# A minibinder against a YtkA-like domain

The target is a YtkA-like domain-containing protein from a Bdellovibrionales bacterium.

Target sequence: MKSLVGFLALSFLVVSCGDRATEAGQPAANACPAGSFGFSERGFCADVNWVVGPTSTKRSAFSLKFWDAKDSSKVPARVDGVVTAFIRMTCCGTVAEGVVAEKAPGEYEVTGLRFMPGEWDVFVQIKSGDQVEKSSRRLQVE

Starting binder sequence: MSKVEEMKRLLDEAVEEISGSADPDDVQMLAQALANAGAQGLVNVRRMLRGYSPSVRRKLLRIHRLIHEEGLAEEFREHARRVVERLRRRQ

Folding the sequences together gives this model.
Amino acid sequence: MKSLVGFLALSFLVVSCGDRATEAGQPAANACPAGSFGFSERGFCADVNWVVGPTSTKRSAFSLKFWDAKDSSKVPARVDGVVTAFIRMTCCGTVAEGVVAEKAPGEYEVTGLRFMPGEWDVFVQIKSGDQVEKSSRRLQVE
Amino acid sequence: MSKVEEMKRLLDEAVEEISGSADPDDVQMLAQALANAGAQGLVNVRRMLRGYSPSVRRKLLRIHRLIHEEGLAEEFREHARRVVERLRRRQ
């Protein structure tokens, strides 16, 4: 197994998304910007922009924009698969699903998120045949 | 009154106090959180209950304690499912 890393420290690849300090053993496609969702198996990143919230006082909603991780222009790119989203409260494992609608190729809106006050993980999944890849972000909800 | 019956009554009362507009999906999520937190032991649930009135919060905190101390998570889930079904029929 080759490590791709001989060059990582000096290249823009390390700078752009290198939250993982290790092994770096991952292809540059895993190096999505901080704050974005990463899908290393499929080579995508996704930006999240909250449309409502995150809040416990009404249903929250966010938009997603996917792009090919190798594309420095971050042009929205359609994901081959079904995009789903859910939230999970870290204290107790309580789950609520979001409603996901594709608005344009690679652009989705996730609605109907029922938060309670507390710490939550937001999950985005790409399902393609038998393959499921997911990415998560932790947040605090008031 | 038994602990099981007290727990069931407290949920019925709390839901009545929340609603003229209790959304059955919100009640379902609340019940899942209380059952899971009670089953996992002494989890601090006060933060998740912050949006409720003091009277409702007292009932929900007592429910959480009953679930934990008496091991009633499954009995609570079953009763909550019935409450949610009733709310859904009400539209």
């Amino acid at each position: 197994m080759k490590s791709l890393v001989g060059f990582l420290a000096l290249s823009f690849l390390v700078v752009s998304c290198g939250d993982r300090a290790t092994e770096a053993g991952q292809p540059a496609a895993n190096a999505c910007p901080a704050g974005s969702f990463g899908f290393s198996e499929r080579g995508f990143c996704a930006d999240v922009n909250w449309v409502v919230g995150p809040t416990s006082t009404k249903r929250s909603a966010f938009s997603l924009k996917f792009w090919d991780a190798k594309d420095s222009s971050k042009v929205p790119a359609r994901v081959d698969g079904v995009v789903t989203a859910f939230i999970r409260m870290t204290c107790c494992g309580t789950v609520a699903e979001g409603v996901v609608a594709e608005k344009a190729p690679g652009e989705y809106e996730v609605t109907g998120l029922r938060f309670m006050p507390g710490e939550w993980d937001v999950f985005v999944q790409i399902k393609s045949g038998d393959q499921v890849e997911k990415s998560s972000r932790r947040l605090q909800v008031e | 009154m038994s602990k099981v019956e007290e727990m069931k009554r407290l949920l019925d009362e709390a839901v009545e106090e929340i609603s003229g507009s209790a959304d059955p999906d919100d009640v379902q999520m609340l019940a899942q959180a209380l059952a899971n937190a009670g089953a996992q032991g002494l989890v601090n649930v006060r933060r998740m209950l912050r949006g409720y009135s003091p009277s409702v919060r007292r009932k929900l905190l007592r429910i959480h304690r009953l679930i934990h101390e008496e091991g009633l998570a499954e009995e609570f889930r079953e009763h909550a499912r019935r409450v949610v079904e009733r709310l859904r029929r009400r539209q």

Every structure and every change in binding described here is a computed prediction, unconfirmed by measurement.

## Helix 2 and its neighbours

What happens when the binder has glutamate in place of Asp25, leucine in place of Gln32 and isoleucine in place of Gln40? Asp25 forms a salt bridge with target Arg114, while Gln32 and Gln40 hydrogen-bond to the target backbone at Val95 and Cys92, respectively. The variant comes out far behind the starting design in the prediction. No reliable bound structure emerges, possibly because hydrocarbon side chains cannot replace those hydrogen bonds.

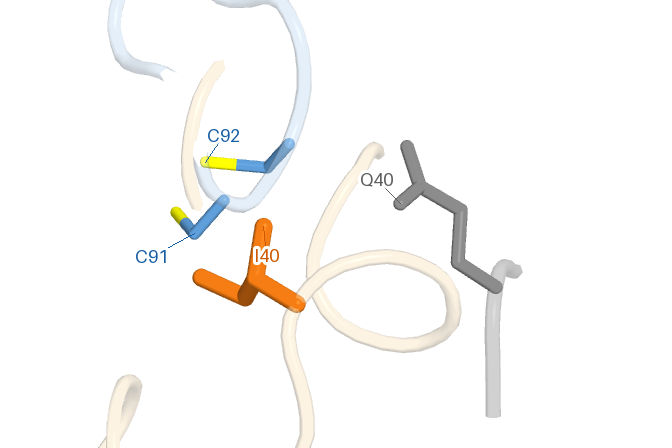
Isoleucine (orange, the new side chain) in place of Gln40 (gray, the old), overlaid on the earlier pose beside target Cys91 and Cys92 (blue). These views use one predicted model apiece and draw its polar contacts as dashes; the text follows the consensus of the predictions, so the two can differ.

How does the binder fare with proline in place of Asp26 and leucine in place of both Met29 and Arg50? Asp26 pairs with target Arg114 and Arg50 with target Glu142, while Met29 rests against the target's Arg114, Met116 and Trp120. Predicted affinity is far lower, and the binder's placement is uncertain. Lost charge pairs or a proline within helix 2 could be responsible.

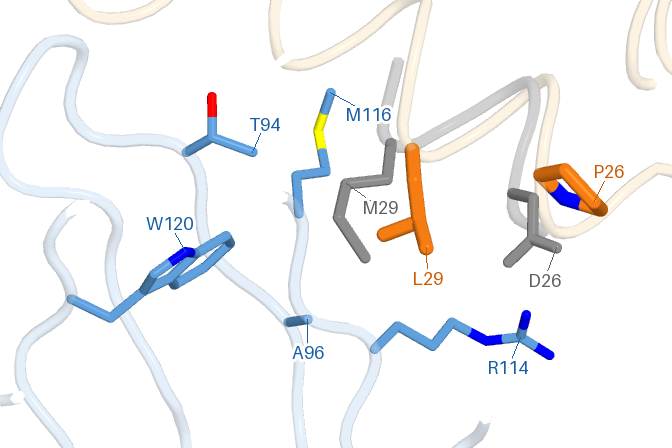
Leucine in place of Met29 and proline in place of Asp26, overlaid on the earlier pose near target Arg114, Met116 and Trp120.

What about glutamate in place of Gln32, glutamine in place of Asn36 and glutamate in place of Arg50? Gln32 and Asn36 hydrogen-bond to the target backbone, and Arg50 pairs with target Glu142. The result is a large predicted loss, with no dependable model of the complex. Glutamate at position 50 may repel the target's glutamate, though no single substitution can be blamed.

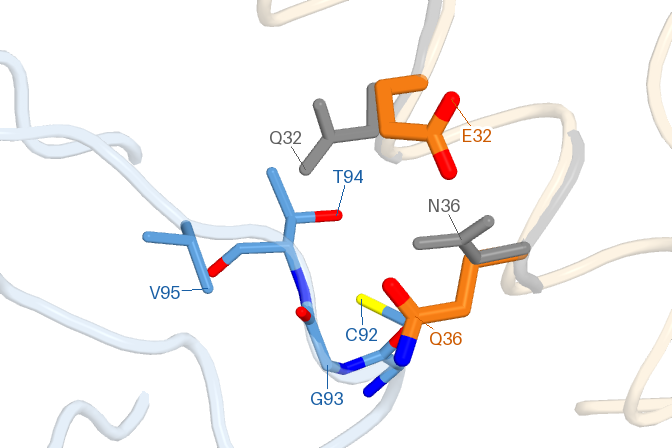
Glutamine in place of Asn36 and glutamate in place of Gln32, overlaid on the earlier pose along target Cys92 to Val95.

What does glutamate in place of Gln40 do alone? This binder loop residue touches target Cys92 and hydrogen-bonds to its backbone. Predicted binding is reduced. Glu40 makes no lasting contact, although binder Asn44 now touches target Cys91 and the backbone of binder Met29 bonds to target Thr94. Glutamate resembles glutamine in shape but lacks its hydrogen-bond donor, which probably explains the lost bond.

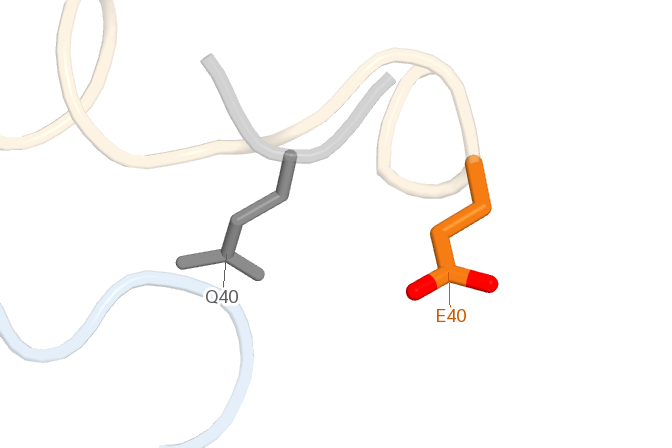
Glutamate in place of Gln40, with the old binder overlaid on the new pose.

How does threonine in place of Asn36 compare? From helix 2, the asparagine lies against target Cys92 and bonds to its backbone. This variant ranks far lower and cannot be placed reliably on the target. Threonine is also polar, but it is shorter and branches close to the helix, so it may fail to reach the same partner.

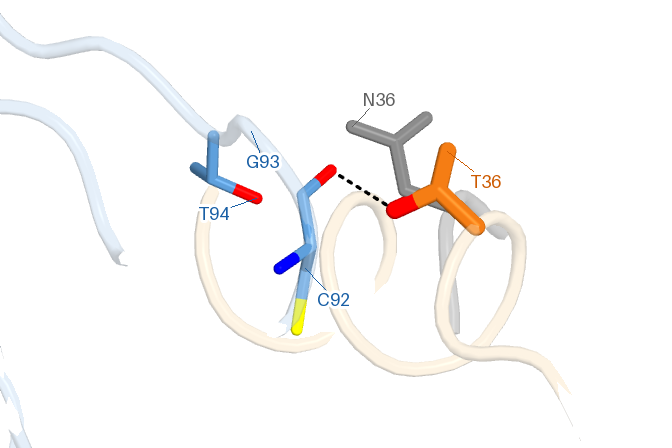
Threonine in place of Asn36, with target Cys92, Gly93 and Thr94.

What follows from glutamine in place of Asp26, tryptophan in place of Met29 and leucine in place of Met48? Asp26 pairs with target Arg114, Met29 meets the patch around target Met116, and Met48 touches target Met89 and Met116 from helix 3. Predicted binding is greatly reduced, and the bound arrangement is unresolved. Bulkier or branched groups may fit worse than flexible methionines, and a charge is lost as well.

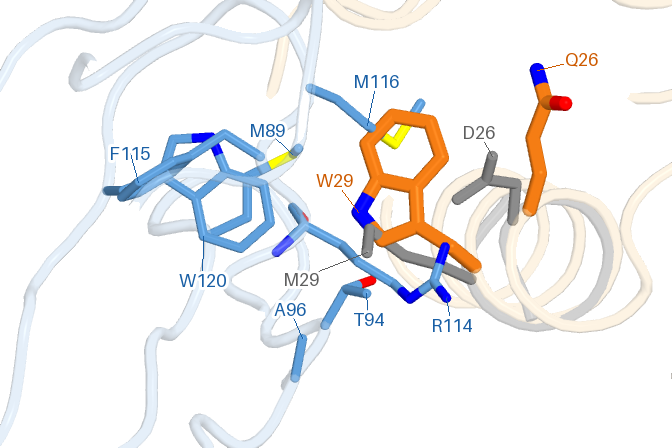
Tryptophan in place of Met29 and glutamine in place of Asp26, overlaid on the earlier pose near target Arg114, Met116 and Trp120.

What if the only substitution is tyrosine in place of Met29? The methionine lies against target Arg114, Met116 and Trp120. The variant comes out far behind in the prediction, with no trustworthy complex. A plausible reason is that the long, rigid tyrosine needs more room than this patch offers.

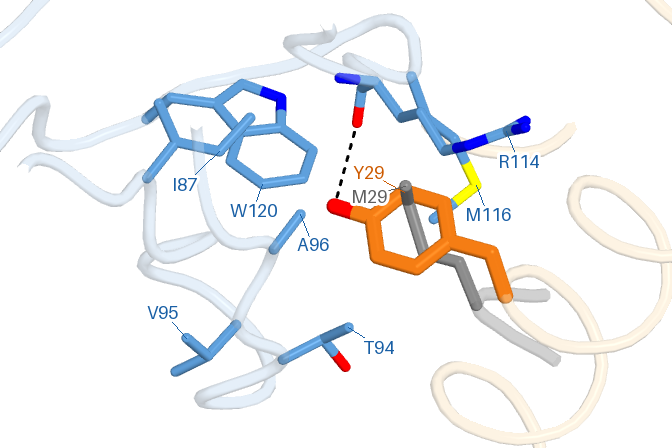
Tyrosine in place of Met29, among target Thr94, Ala96, Arg114, Met116 and Trp120.

## Along the target's Cys91 to Val95

Where does a variant rank with glutamine in place of Asn36, tyrosine in place of Gln40 and methionine in place of Arg50? Both original amides bond to the backbone of target Cys92, and the arginine pairs with target Glu142. It ranks far below the starting design, which is still the running best. Its binding geometry is unclear, but larger side chains beside target Cys92 and a missing salt bridge could both contribute.

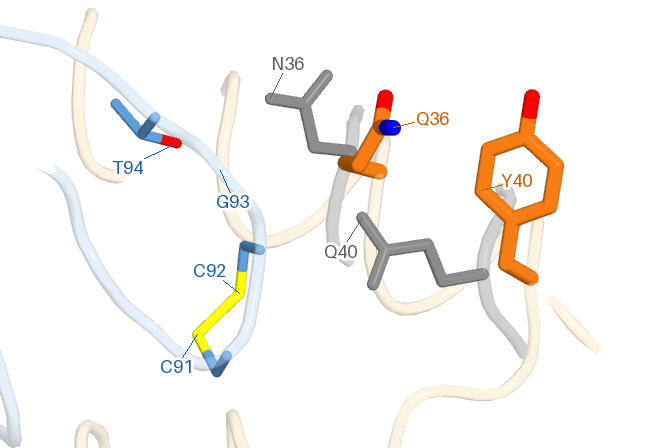
Glutamine in place of Asn36 and tyrosine in place of Gln40, beside target Cys91 to Thr94.

What is the effect of histidine in place of Gln32? The glutamine rests on target Thr94 and bonds to the backbone of target Val95. Predicted affinity is higher, and this variant becomes the running best. His32 both rests on target Thr94 and hydrogen-bonds to it, suggesting that a compact polar ring suits this strand. Binder Met29 gains packing against target Thr94 and binder Asn44 against target Cys91, while binder Ala33 loses its packing against that threonine and binder Asn36 its hydrogen bond.

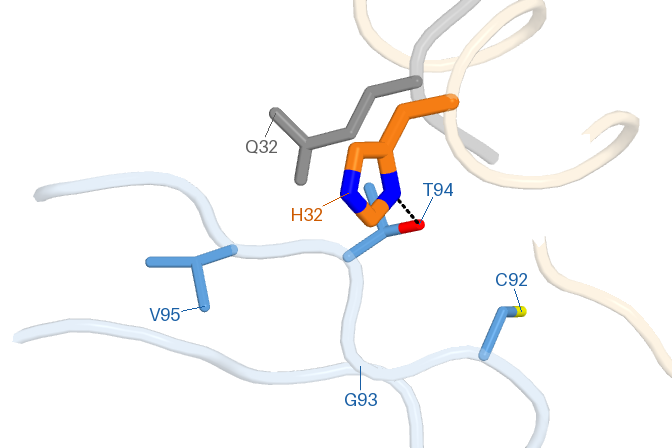
Histidine in place of Gln32, beside target Cys92, Gly93, Thr94 and Val95.

With His32 carried forward, what comes of leucine in place of Met29, proline in place of Leu30 and valine in place of Ala37? Met29 touches target Thr94, Ala96, Arg114 and Met116; Leu30 only grazes target Met116, and Ala37 target Cys91 and Cys92. The predicted loss is large. Leu29 keeps the same partners, and Pro30 and Val37 make closer contact, but binder Asp23 and Asp25 lose their salt bridges to target Arg114. Proline may distort helix 2 and displace them.

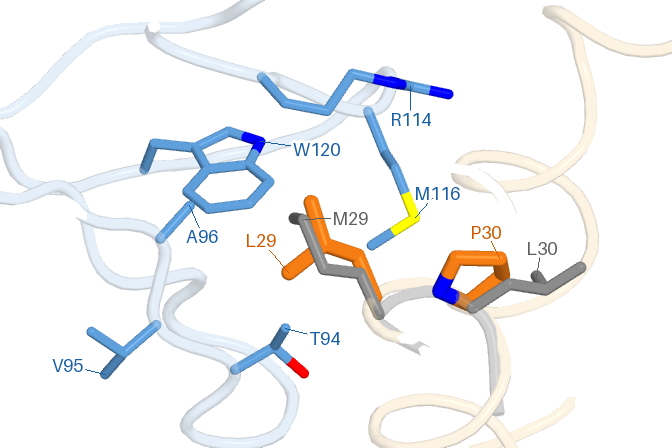
Leucine in place of Met29 and proline in place of Leu30, near target Thr94, Ala96, Arg114 and Met116.

## Helix 3 and the contacts with target Arg114

What does isoleucine in place of Arg47 change? This helix 3 arginine lies on the target's Pro117 and Gly118, hydrogen-bonds to its Gln140 and Val141 backbone, and pairs with its Glu142. Predicted binding is essentially unchanged, so the running best stays. Ile47 touches only target Pro117. The arginine's polar contacts may add little, perhaps because water satisfies those groups about as well.

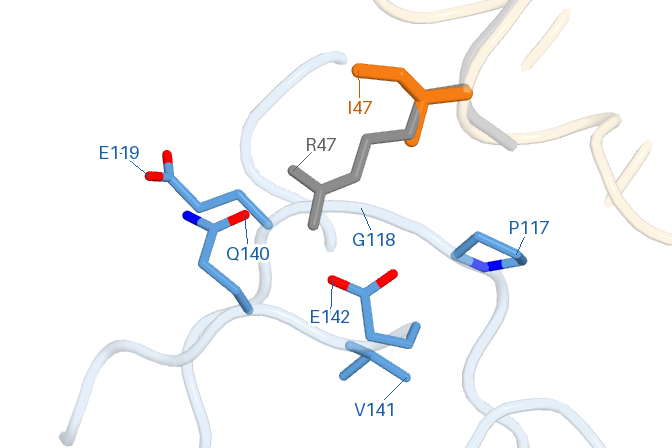
Isoleucine in place of Arg47, with target Pro117, Gly118 and Gln140 to Glu142.

What if isoleucine in place of Arg47 comes with glutamate in place of Asp23 and threonine in place of Asp25? Arg47 has the contacts just described, Asp23 pairs with target Arg59 and Arg114, and Asp25 pairs with the latter. The variant ranks about level with the running best and is not kept. Glu23 retains both salt bridges, Thr25 leans on target Arg114 and Ile47 on target Pro117, while binder Met29 leaves target Met116. The charge at position 25 appears dispensable, perhaps because neighbouring acids remain.

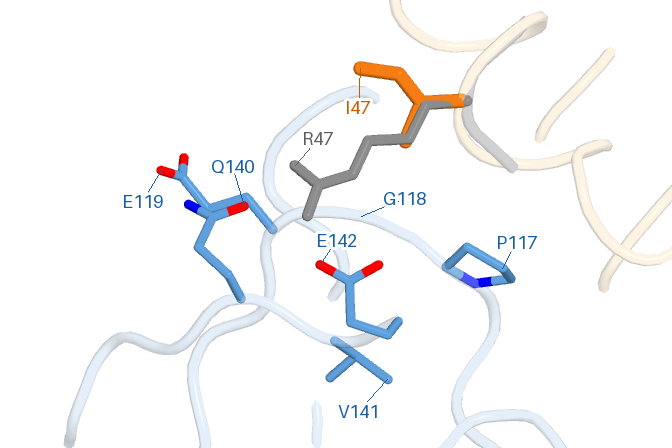
Isoleucine in place of Arg47, near target Pro117 to Glu119 and Gln140 to Glu142.

How do aspartate in place of Arg47, tyrosine in place of Met48 and phenylalanine in place of Tyr52 fare together? Arg47 reaches target Pro117 and Glu142, Met48 sits against target Met89 and Met116, and Tyr52, in a loop, has no lasting target contact. Predicted affinity is much lower, with no convincing bound pose. Aspartate may repel target Glu142, or tyrosine may crowd the target's methionines.

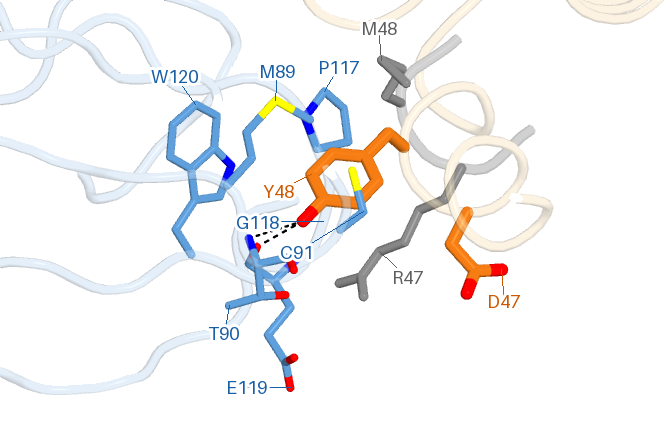
Tyrosine in place of Met48 and aspartate in place of Arg47, near target Met89, Cys91, Pro117 and Trp120.

What results from threonine in place of Asp25, isoleucine in place of Arg47 and valine in place of Ile63? Asp25 pairs with target Arg114 and Arg47 with target Glu142, while Ile63, in helix 4, has no regular target partner. The variant comes out ahead in the prediction, and all three substitutions join the running best. Thr25 rests on target Arg114, Ile47 rests on target Pro117, and binder Met29 again leaves target Met116. Val63 gains no partner, so the contacts do not explain the result. The similar variant that ranked level differs at both positions 23 and 63, so valine cannot take sole credit.

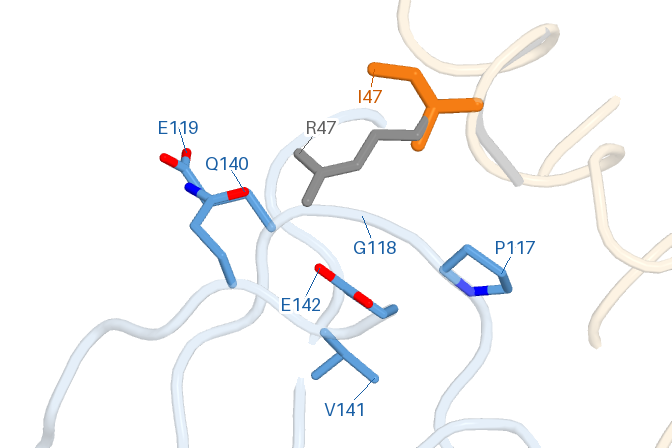
Isoleucine in place of Arg47, alongside target Pro117, Gly118 and Glu142.

## Helix 2, the loop before it and helix 4

How does the running best respond to leucine in place of Ala37? The alanine, in helix 2, only brushes target Cys91 and Cys92. Predicted binding is sharply reduced, and no reliable complex is found. A faint contact need not mean spare room, and leucine may push the helix away from this target loop.

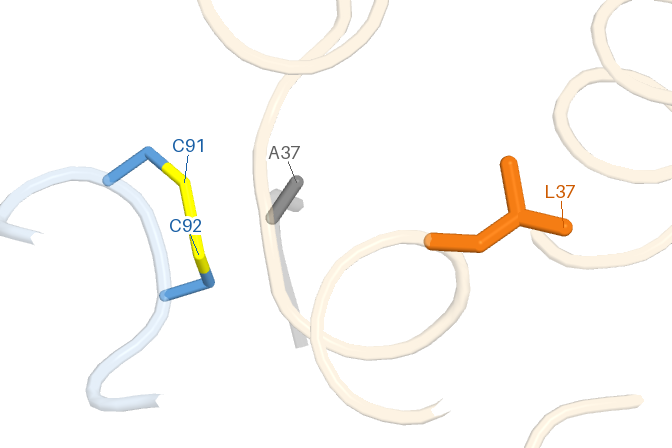
Leucine in place of Ala37, overlaid on the earlier pose beside target Cys91 and Cys92.

What happens with tyrosine in place of Asp23? This binder loop residue forms salt bridges with target Arg59 and Arg114. The variant ranks far lower, with its position on the target in doubt. Since glutamate keeps both bridges in a variant that ranks level, negative charge is probably what matters here.

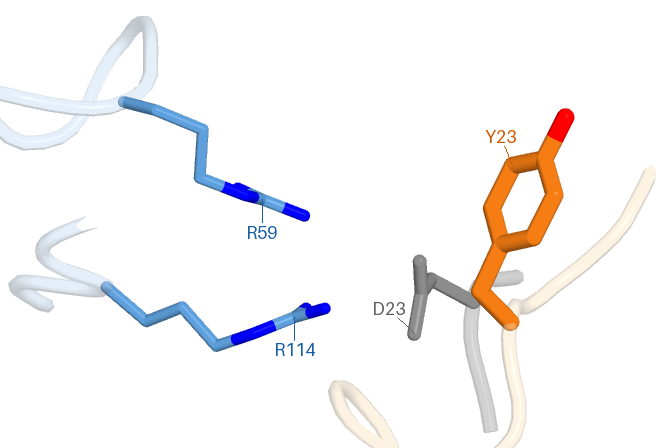
Tyrosine in place of Asp23, overlaid on the earlier pose with target Arg59 and Arg114.

What about aspartate in place of Thr25, phenylalanine in place of Leu30 and lysine in place of His32? Thr25 touches target Arg114, Leu30 skims target Met116, and His32 bonds to target Thr94. This brings a large predicted loss. Asp25 regains its salt bridge and Phe30 presses on target Met116, but Lys32 touches target Thr94 without a hydrogen bond. Binder Ala33 also loses its bond to that threonine, binder Asp26 loses a bridge to target Arg59, and binder Met29 shifts its contacts. The lost polar interactions may outweigh what is gained.

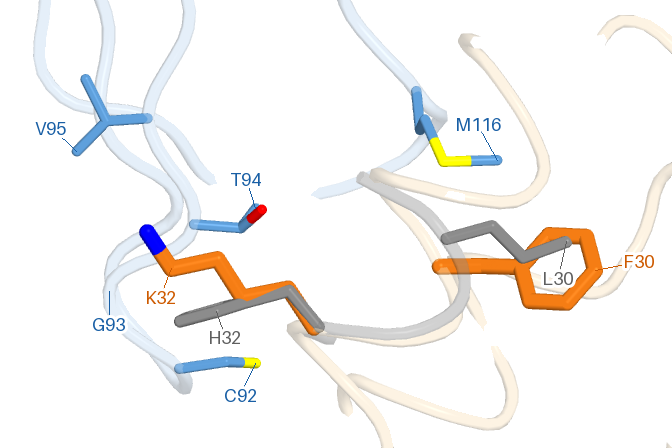
Lysine in place of His32 and phenylalanine in place of Leu30, with target Cys92 to Val95 and Met116.

Where does histidine in place of Met29 rank? The methionine now lies against target Thr94, Ala96 and Arg114. Predicted binding is about unchanged, and methionine stays. His29 keeps the same partners, and binder Leu30 settles against target Met116. Tyrosine's earlier loss may therefore reflect its size more than its ring, although that substitution was made in the starting design.

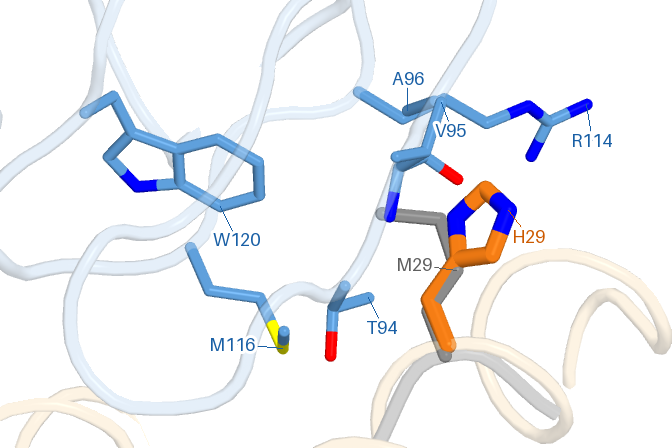
Histidine in place of Met29, among target Thr94, Ala96, Arg114 and Met116.

What does isoleucine in place of Leu60 do? This helix 4 residue has no persistent contact with the target. The variant comes out far behind in the prediction and lacks a dependable bound structure. Interface contacts offer no explanation, though branching next to the backbone might disturb the packing of the binder's own helices.

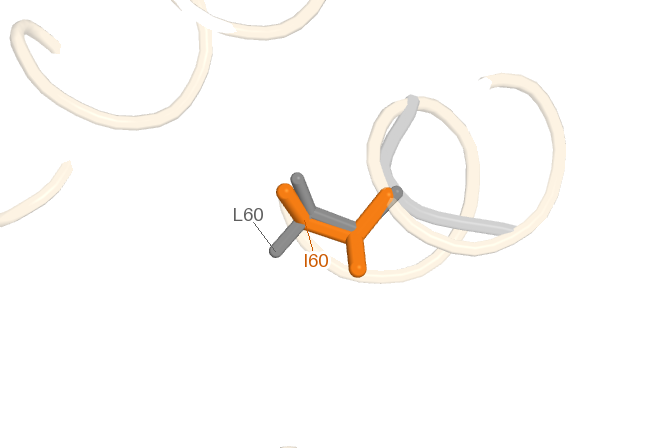
Isoleucine in place of Leu60, overlaid on the earlier pose.

## The whole interface

The overall best design has threonine in place of Asp25, histidine in place of Gln32, isoleucine in place of Arg47 and valine in place of Ile63. It ranks far higher than the starting design, and its interface is predicted with confidence.

Final binder sequence: MSKVEEMKRLLDEAVEEISGSADPTDVQMLAHALANAGAQGLVNVRIMLRGYSPSVRRKLLRVHRLIHEEGLAEEFREHARRVVERLRRRQ

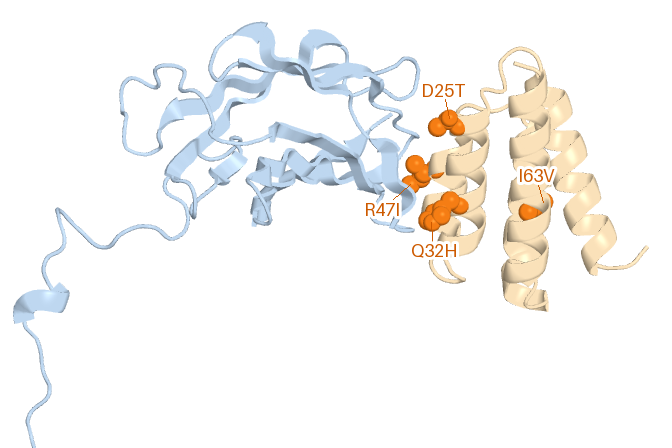
The final complex, with the target pale blue, the binder pale orange and side chains that differ from the start as orange spheres.

The predictions favor acidic side chains at binder positions 23 and 26, facing target Arg59 and Arg114, with the clearer evidence at 23. Along the target's Cys92 to Ala96, they favor methionine or histidine at 29, histidine at 32, asparagine at 36 and a small residue at 37, with the backbone of binder Ala33 bonding to target Thr94. In helix 3 of the final model, Asn44 meets target Cys91, Met48 meets target Met89 and Met116, and Ile47 and Arg50 rest on target Pro117. Binder positions 25 and 47 can do without charge.

The predictions argue against tyrosine at binder position 23 or 29, threonine at 36, leucine at 37, glutamate at 40 and isoleucine at 60. Prolines in helix 2 and replacements for binder Met48 or Arg50 also look risky, though these appear only alongside other substitutions.